Substitutions in a nanobody against an HTH merR-type protein

The target is an HTH merR-type domain-containing protein from Actinomycetes: MAINLSEPVTADLTIQQVARRTGLSESALRYYERIGLIAPVPRDDSSGHRRFPPDLVATVESLACLRGTGMSVQDMRSYVANMRDGDAVDAQQRLFADHAQRLGDEIARLQVRRRYVAAKAALWQARCDGDDAEEQRLIPTIVELGNRLLNQEATDGR

The starting nanobody, numbered sequentially along its chain, is: QVQLVESGGGLVQAGDSLRLSCAASGRTFSSASSGWFRQALGKEREFVAVIWGITGGTYYTDSVKGRFTISRDNAKNTVYLQMNSLKPEDTAVYYCARSKSLVYVSYGDESEYDYWGQGTQVTVSS

Every structure and binding outcome here comes from computed predictions, not measurements.

1. The first variant combines S33E in CDR1 with G56N in CDR2, where both original residues only graze target D55. Following these substitutions, the binder is predicted to bind far less tightly than the starting design. No reliable pose emerges. A glutamate near D55 could be repelled, and asparagine could crowd a spot suited to glycine, but the two effects cannot be separated.

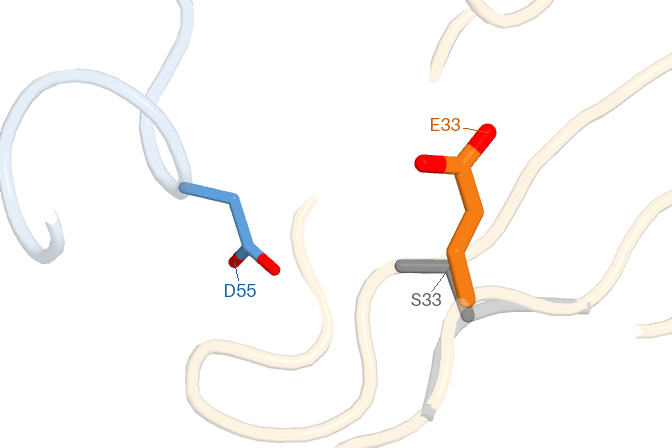
S33E near target D55, overlaid on the earlier pose, with the old side chain gray, the new one orange and target residues blue. Dashes in these pictures mark polar contacts in a single prediction; the text follows the consensus of the predictions, so the two can differ.

2. W52K replaces a CDR2 ring that rests on target P53, P54 and D55. Y104R replaces a CDR3 tyrosine that lies against target A39, P53, D55 and L56 and hydrogen-bonds through its backbone to T59. For this variant, the modelled interface binds far worse. Its placement is uncertain, but flexible, charged chains are probably poor stand-ins for rings on this largely nonpolar patch.

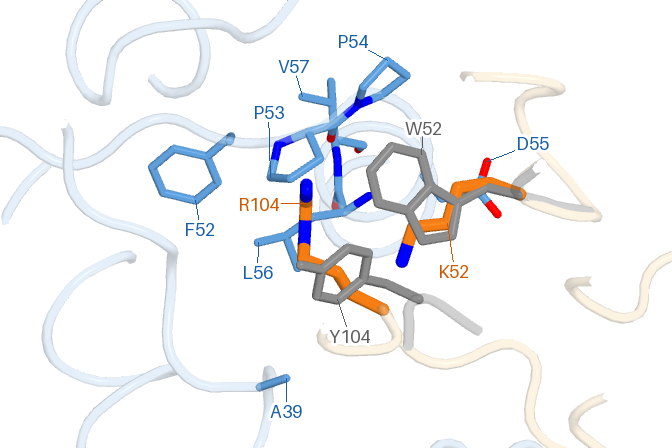
W52K and Y104R overlaid on the earlier pose, near target A39, P53, P54, D55 and L56.

3. Y104R is now paired with L102Y in CDR3, where the leucine touches target M83 and shares a backbone-to-backbone hydrogen bond with it. The interface after these substitutions is predicted to be less stable. The model settles on no trustworthy arrangement. Losing the Y104 ring is a possible cause again, although a bulky tyrosine at 102 may contribute.

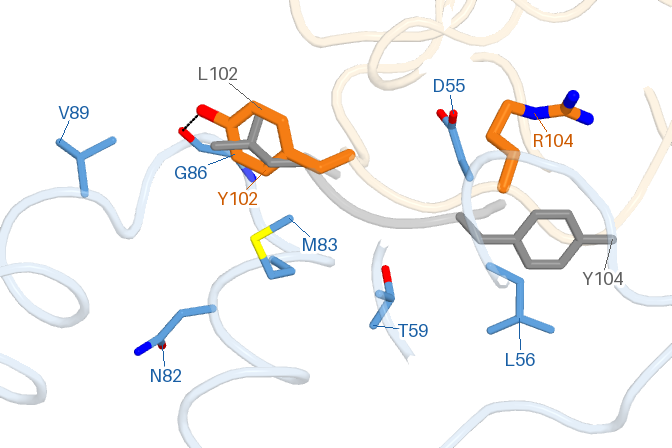
L102Y and Y104R with target D55, L56, T59, M83 and G86.

4. I54H and T55F alter CDR2. Both original residues contact target D55 and hydrogen-bond to it through their backbones, and binder T55 adds a side-chain hydrogen bond. I54 also touches target A58, and T55 touches P54. The pair greatly weakens predicted binding and leaves no dependable pose. Phenylalanine lacks threonine's hydroxyl, and two rings may distort the loop around the aspartate.

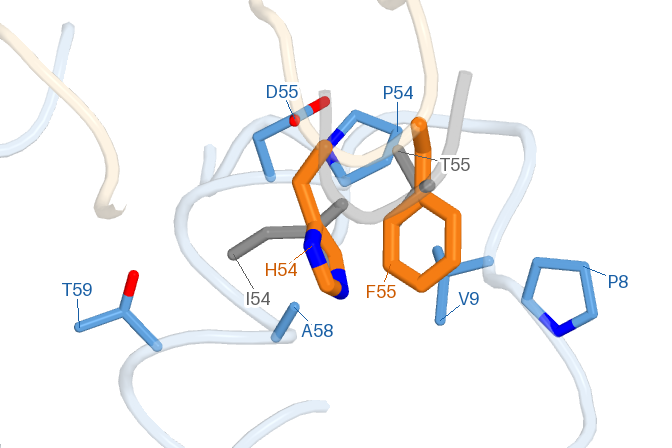
I54H and T55F with target P54, D55, A58 and T59.

5. G53D changes a CDR2 glycine whose backbone hydrogen-bonds to target D55, while Y104I replaces the tyrosine lying on target A39, P53, D55 and L56. Together they are likely very detrimental to predicted binding. With no clear pose, either could be responsible: aspartate brings like charges together, and isoleucine covers less surface than tyrosine.

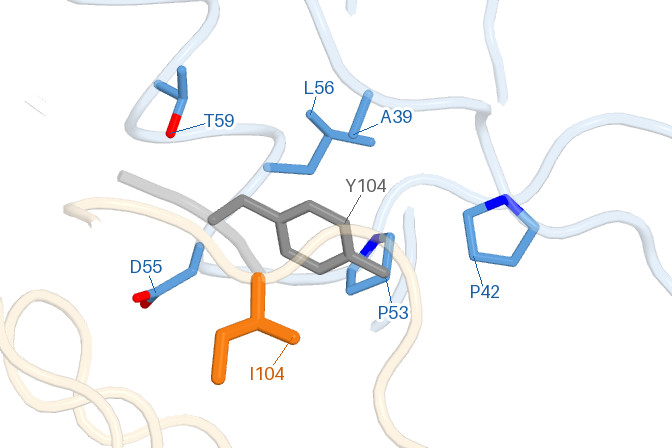
Y104I overlaid on the earlier pose, near target A39, P53, D55, L56 and T59.

6. W52F shrinks the ring on target P53, P54 and D55, and G57S adds a side chain to a CDR2 glycine that just brushes P54. Following these substitutions, the binder is expected to bind more tightly. F52 keeps the D55 contact, and S57 rests against P54. The unchanged binder Y59 now leans on target P53 and hydrogen-bonds to D12. The smaller ring may let CDR2 settle differently while serine fills a gap, though neither is tested alone. Both are carried forward in the best design so far.

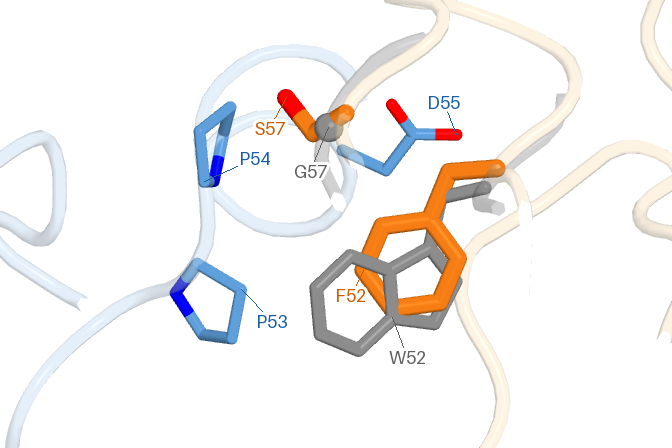
W52F and G57S with target P53, P54 and D55.

7. R27A removes a CDR1 arginine that formed a salt bridge with target D87 at the start but now only skims V89. S101F enlarges a CDR3 serine that sits against target R84. This variant's modelled interface binds far worse than that of the best design so far, with no convincing pose. Phenylalanine may not fit beside R84, or the arginine's charge may still matter near the target's acidic loop.

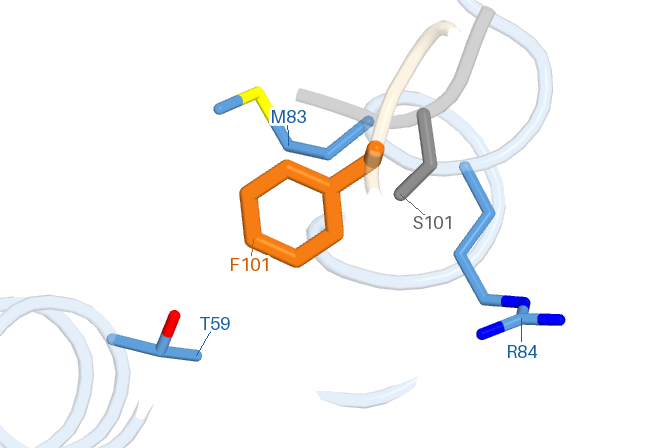
S101F overlaid on the earlier pose, near target T59, M83 and R84.

8. I54R replaces the isoleucine touching target D55 and A58, and Y104F removes only the hydroxyl from the tyrosine on target A39, P53, D55 and L56. The resulting interface is predicted to be much less stable. Arginine might in principle pair with D55, but no reliable pose supports this. Either its length or the missing hydroxyl could be the problem.

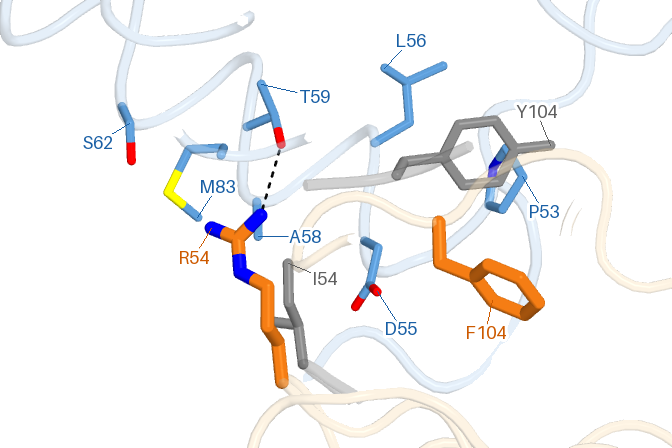
I54R and Y104F with target P53, D55, L56, A58 and T59.

9. F29W enlarges a CDR1 ring in light contact with target G86 and V89, and Y104R again replaces the tyrosine on the A39 and L56 patch. The combination sharply weakens computed binding and gives no settled pose. Y104R has now fared poorly with three different partners, which suggests that arginine is unsuitable here.

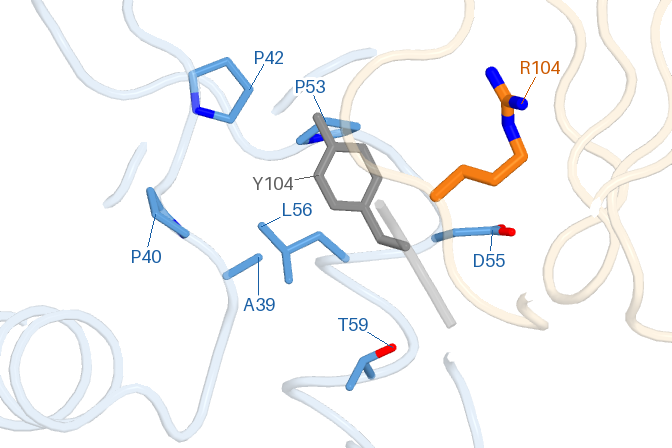
Y104R with target A39, P53, D55, L56 and T59.

10. T55N changes the threonine that touches target P54 and hydrogen-bonds to D55, and Y104F trims the tyrosine that contacts D55 too. Relative to the best design so far, the pair is likely very harmful to predicted binding. No firm pose explains why such modest changes cost so much. Threonine's exact geometry may matter, and a second loss with Y104F hints that the tyrosine hydroxyl does as well.

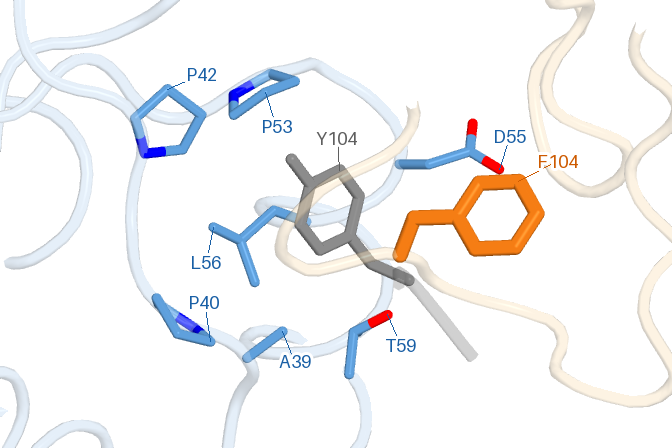
Y104F overlaid on the earlier pose, near target A39, P53, D55, L56 and T59.

11. S101R and L102F change the neighboring residues that contact target R84 and M83, respectively. Following these substitutions, the binder is predicted to bind far less tightly, and its position is unresolved. Arginine at 101 could be repelled by R84, while a rigid ring at 102 could disturb the backbone pairing with M83.

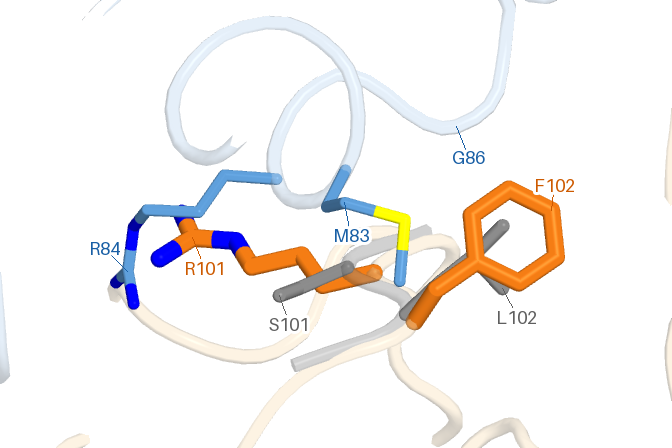
S101R and L102F with target M83, R84 and G86.

12. F52L replaces the ring against target D55, and Y104I replaces the one spanning target A39, P53, D55 and L56. For this variant, the computed interface binds far worse, with no credible pose. Both new residues are hydrophobic, so nonpolar character alone appears insufficient at one or both sites.

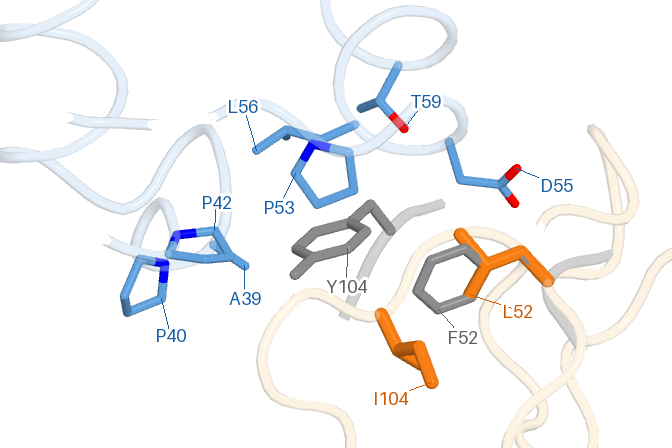
F52L and Y104I overlaid on the earlier pose, near target A39, P53, D55 and L56.

13. F52L, at the D55 contact, now accompanies S106P, which changes a CDR3 serine at the fringe of target A39 and P40. The interface is predicted to be about as stable as before. L52 still touches D55, P106 rests on A39, and binder F29 gains contact with target G86. Leucine therefore seems tolerable at 52, pointing to Y104I as the main liability in variant 12. Neither substitution is kept.

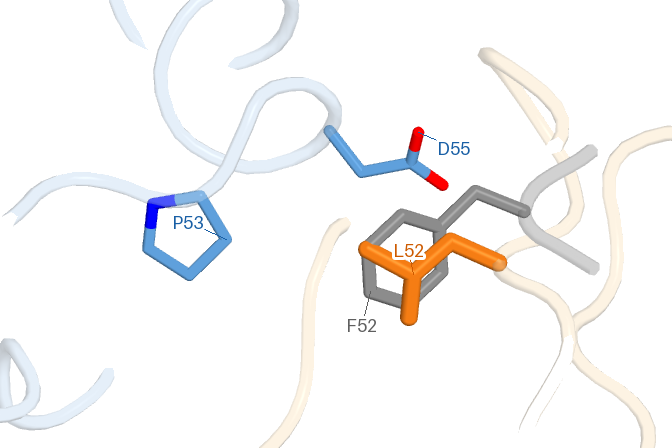
F52L with target P53 and D55.

14. S106P, beside target A39 and P40, is combined with G53D, at the glycine whose backbone binds target D55. The pair weakens predicted binding. P106 again rests on A39, but binder D53 hardly reaches D55 and lacks the glycine's hydrogen bond. Binder I54 also loses its hydrogen bond and packing with D55. Since S106P was tolerated in variant 13, G53D is the likelier cause, perhaps through charge repulsion or an altered loop shape.

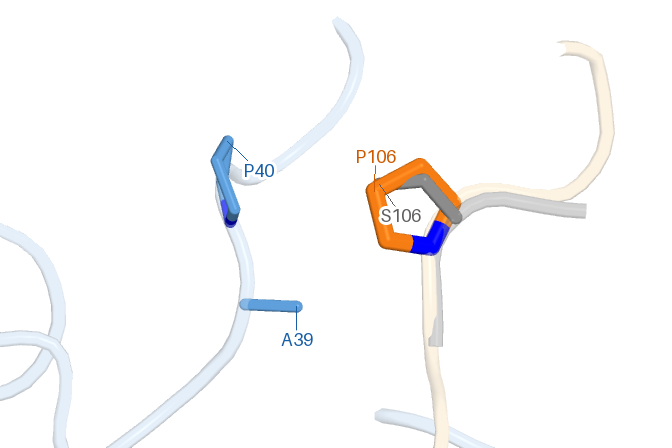
S106P with target A39 and P40.

15. S101F changes the serine against target R84, and L102P changes the leucine whose backbone pairs with target M83. The substitutions are likely highly detrimental to modelled binding, and no reliable pose is found. Proline restricts the backbone and has no amide hydrogen to donate, which could break the M83 pairing. Bulk at 101 also remains suspect.

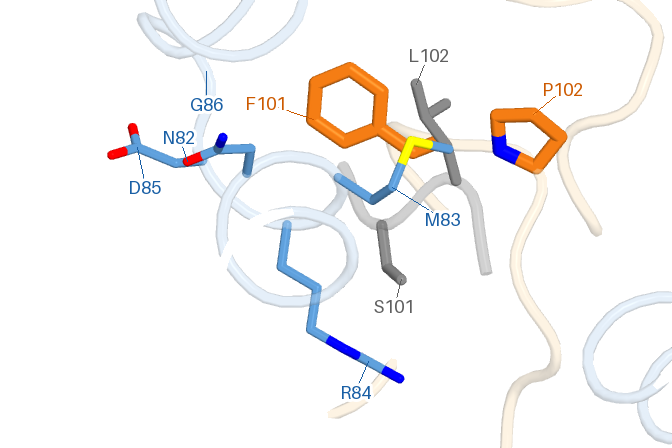
S101F and L102P with target M83, R84, D85 and G86.

16. K100A removes a CDR3 lysine that forms salt bridges with target D85 and D87, while Y104E replaces the tyrosine on target A39, P53, D55 and L56. Following these substitutions, the binder is expected to bind far less tightly. The pose is uncertain, but both changes look chemically unfavorable: alanine cannot form salt bridges, and glutamate puts a negative charge on a mostly nonpolar patch beside D55.

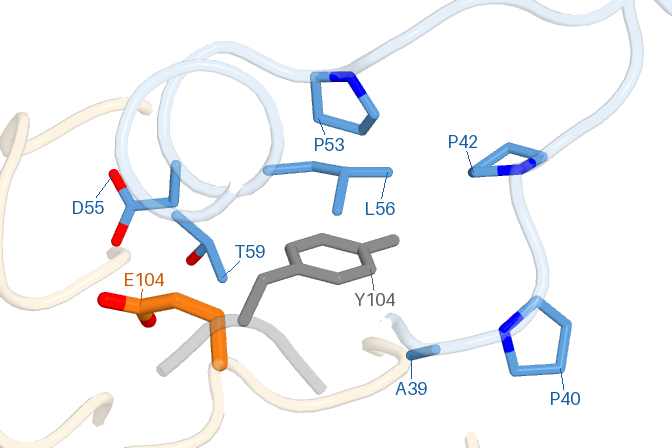
Y104E overlaid on the earlier pose, near target A39, P53, D55, L56 and T59.

17. A32G alters a CDR1 residue with no consistent target contact, and L102R replaces the leucine that touches and backbone-pairs with target M83. For this variant, the modelled interface binds better. R102 preserves both M83 interactions and extends to target G86, touching it and hydrogen-bonding to its backbone. Arginine's flexible stem can pack as leucine does while its polar tip reaches farther, which plausibly explains the gain. G32 still makes no steady contact, though an indirect contribution cannot be excluded. Both substitutions are kept.

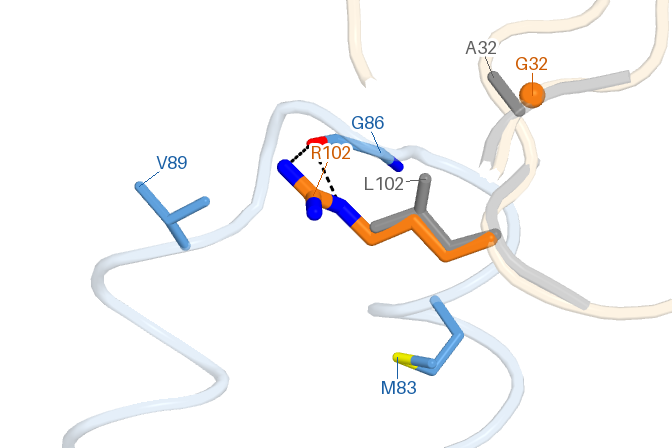
A32G and L102R, with target M83, G86 and V89 drawn.

The best design overall carries A32G, W52F, G57S and L102R. It is predicted to bind far better than the starting design, with moderate confidence in the modelled interface.

Its sequence is: QVQLVESGGGLVQAGDSLRLSCAASGRTFSSGSSGWFRQALGKEREFVAVIFGITGSTYYTDSVKGRFTISRDNAKNTVYLQMNSLKPEDTAVYYCARSKSRVYVSYGDESEYDYWGQGTQVTVSS

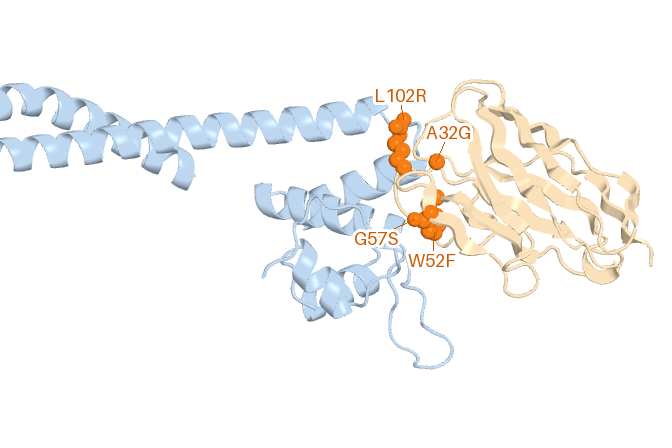
The final complex, with the target pale blue, the binder pale orange and side chains that differ from the start shown as orange spheres.

The predictions favor a binder that holds two areas of this target. Around target P53 to D55, they favor keeping binder G53, I54 and T55, whose backbones hydrogen-bond to D55. A medium-sized hydrophobic residue at 52 and a serine at 57 suit this area, with binder Y59 reaching target D12. Alongside, binder V103 rests on target T59 and M83, and Y104 covers A39, P53, D55 and L56. Every variant replacing Y104 is predicted to bind worse, although each carries a second substitution.

Around target M83 to D87, the predictions favor a positive K100 facing D85, a small residue at 101 and a negative E112 paired with R84. At 102, they favor a long, flexible hydrogen-bond donor that keeps the backbone pairing with M83 and reaches G86. Since all substitutions come in pairs, the cautions are inferences: avoid acidic side chains near target D55, rings at binder 54 and 55, bulk at 101, rings or proline at 102, and any replacement of Y104.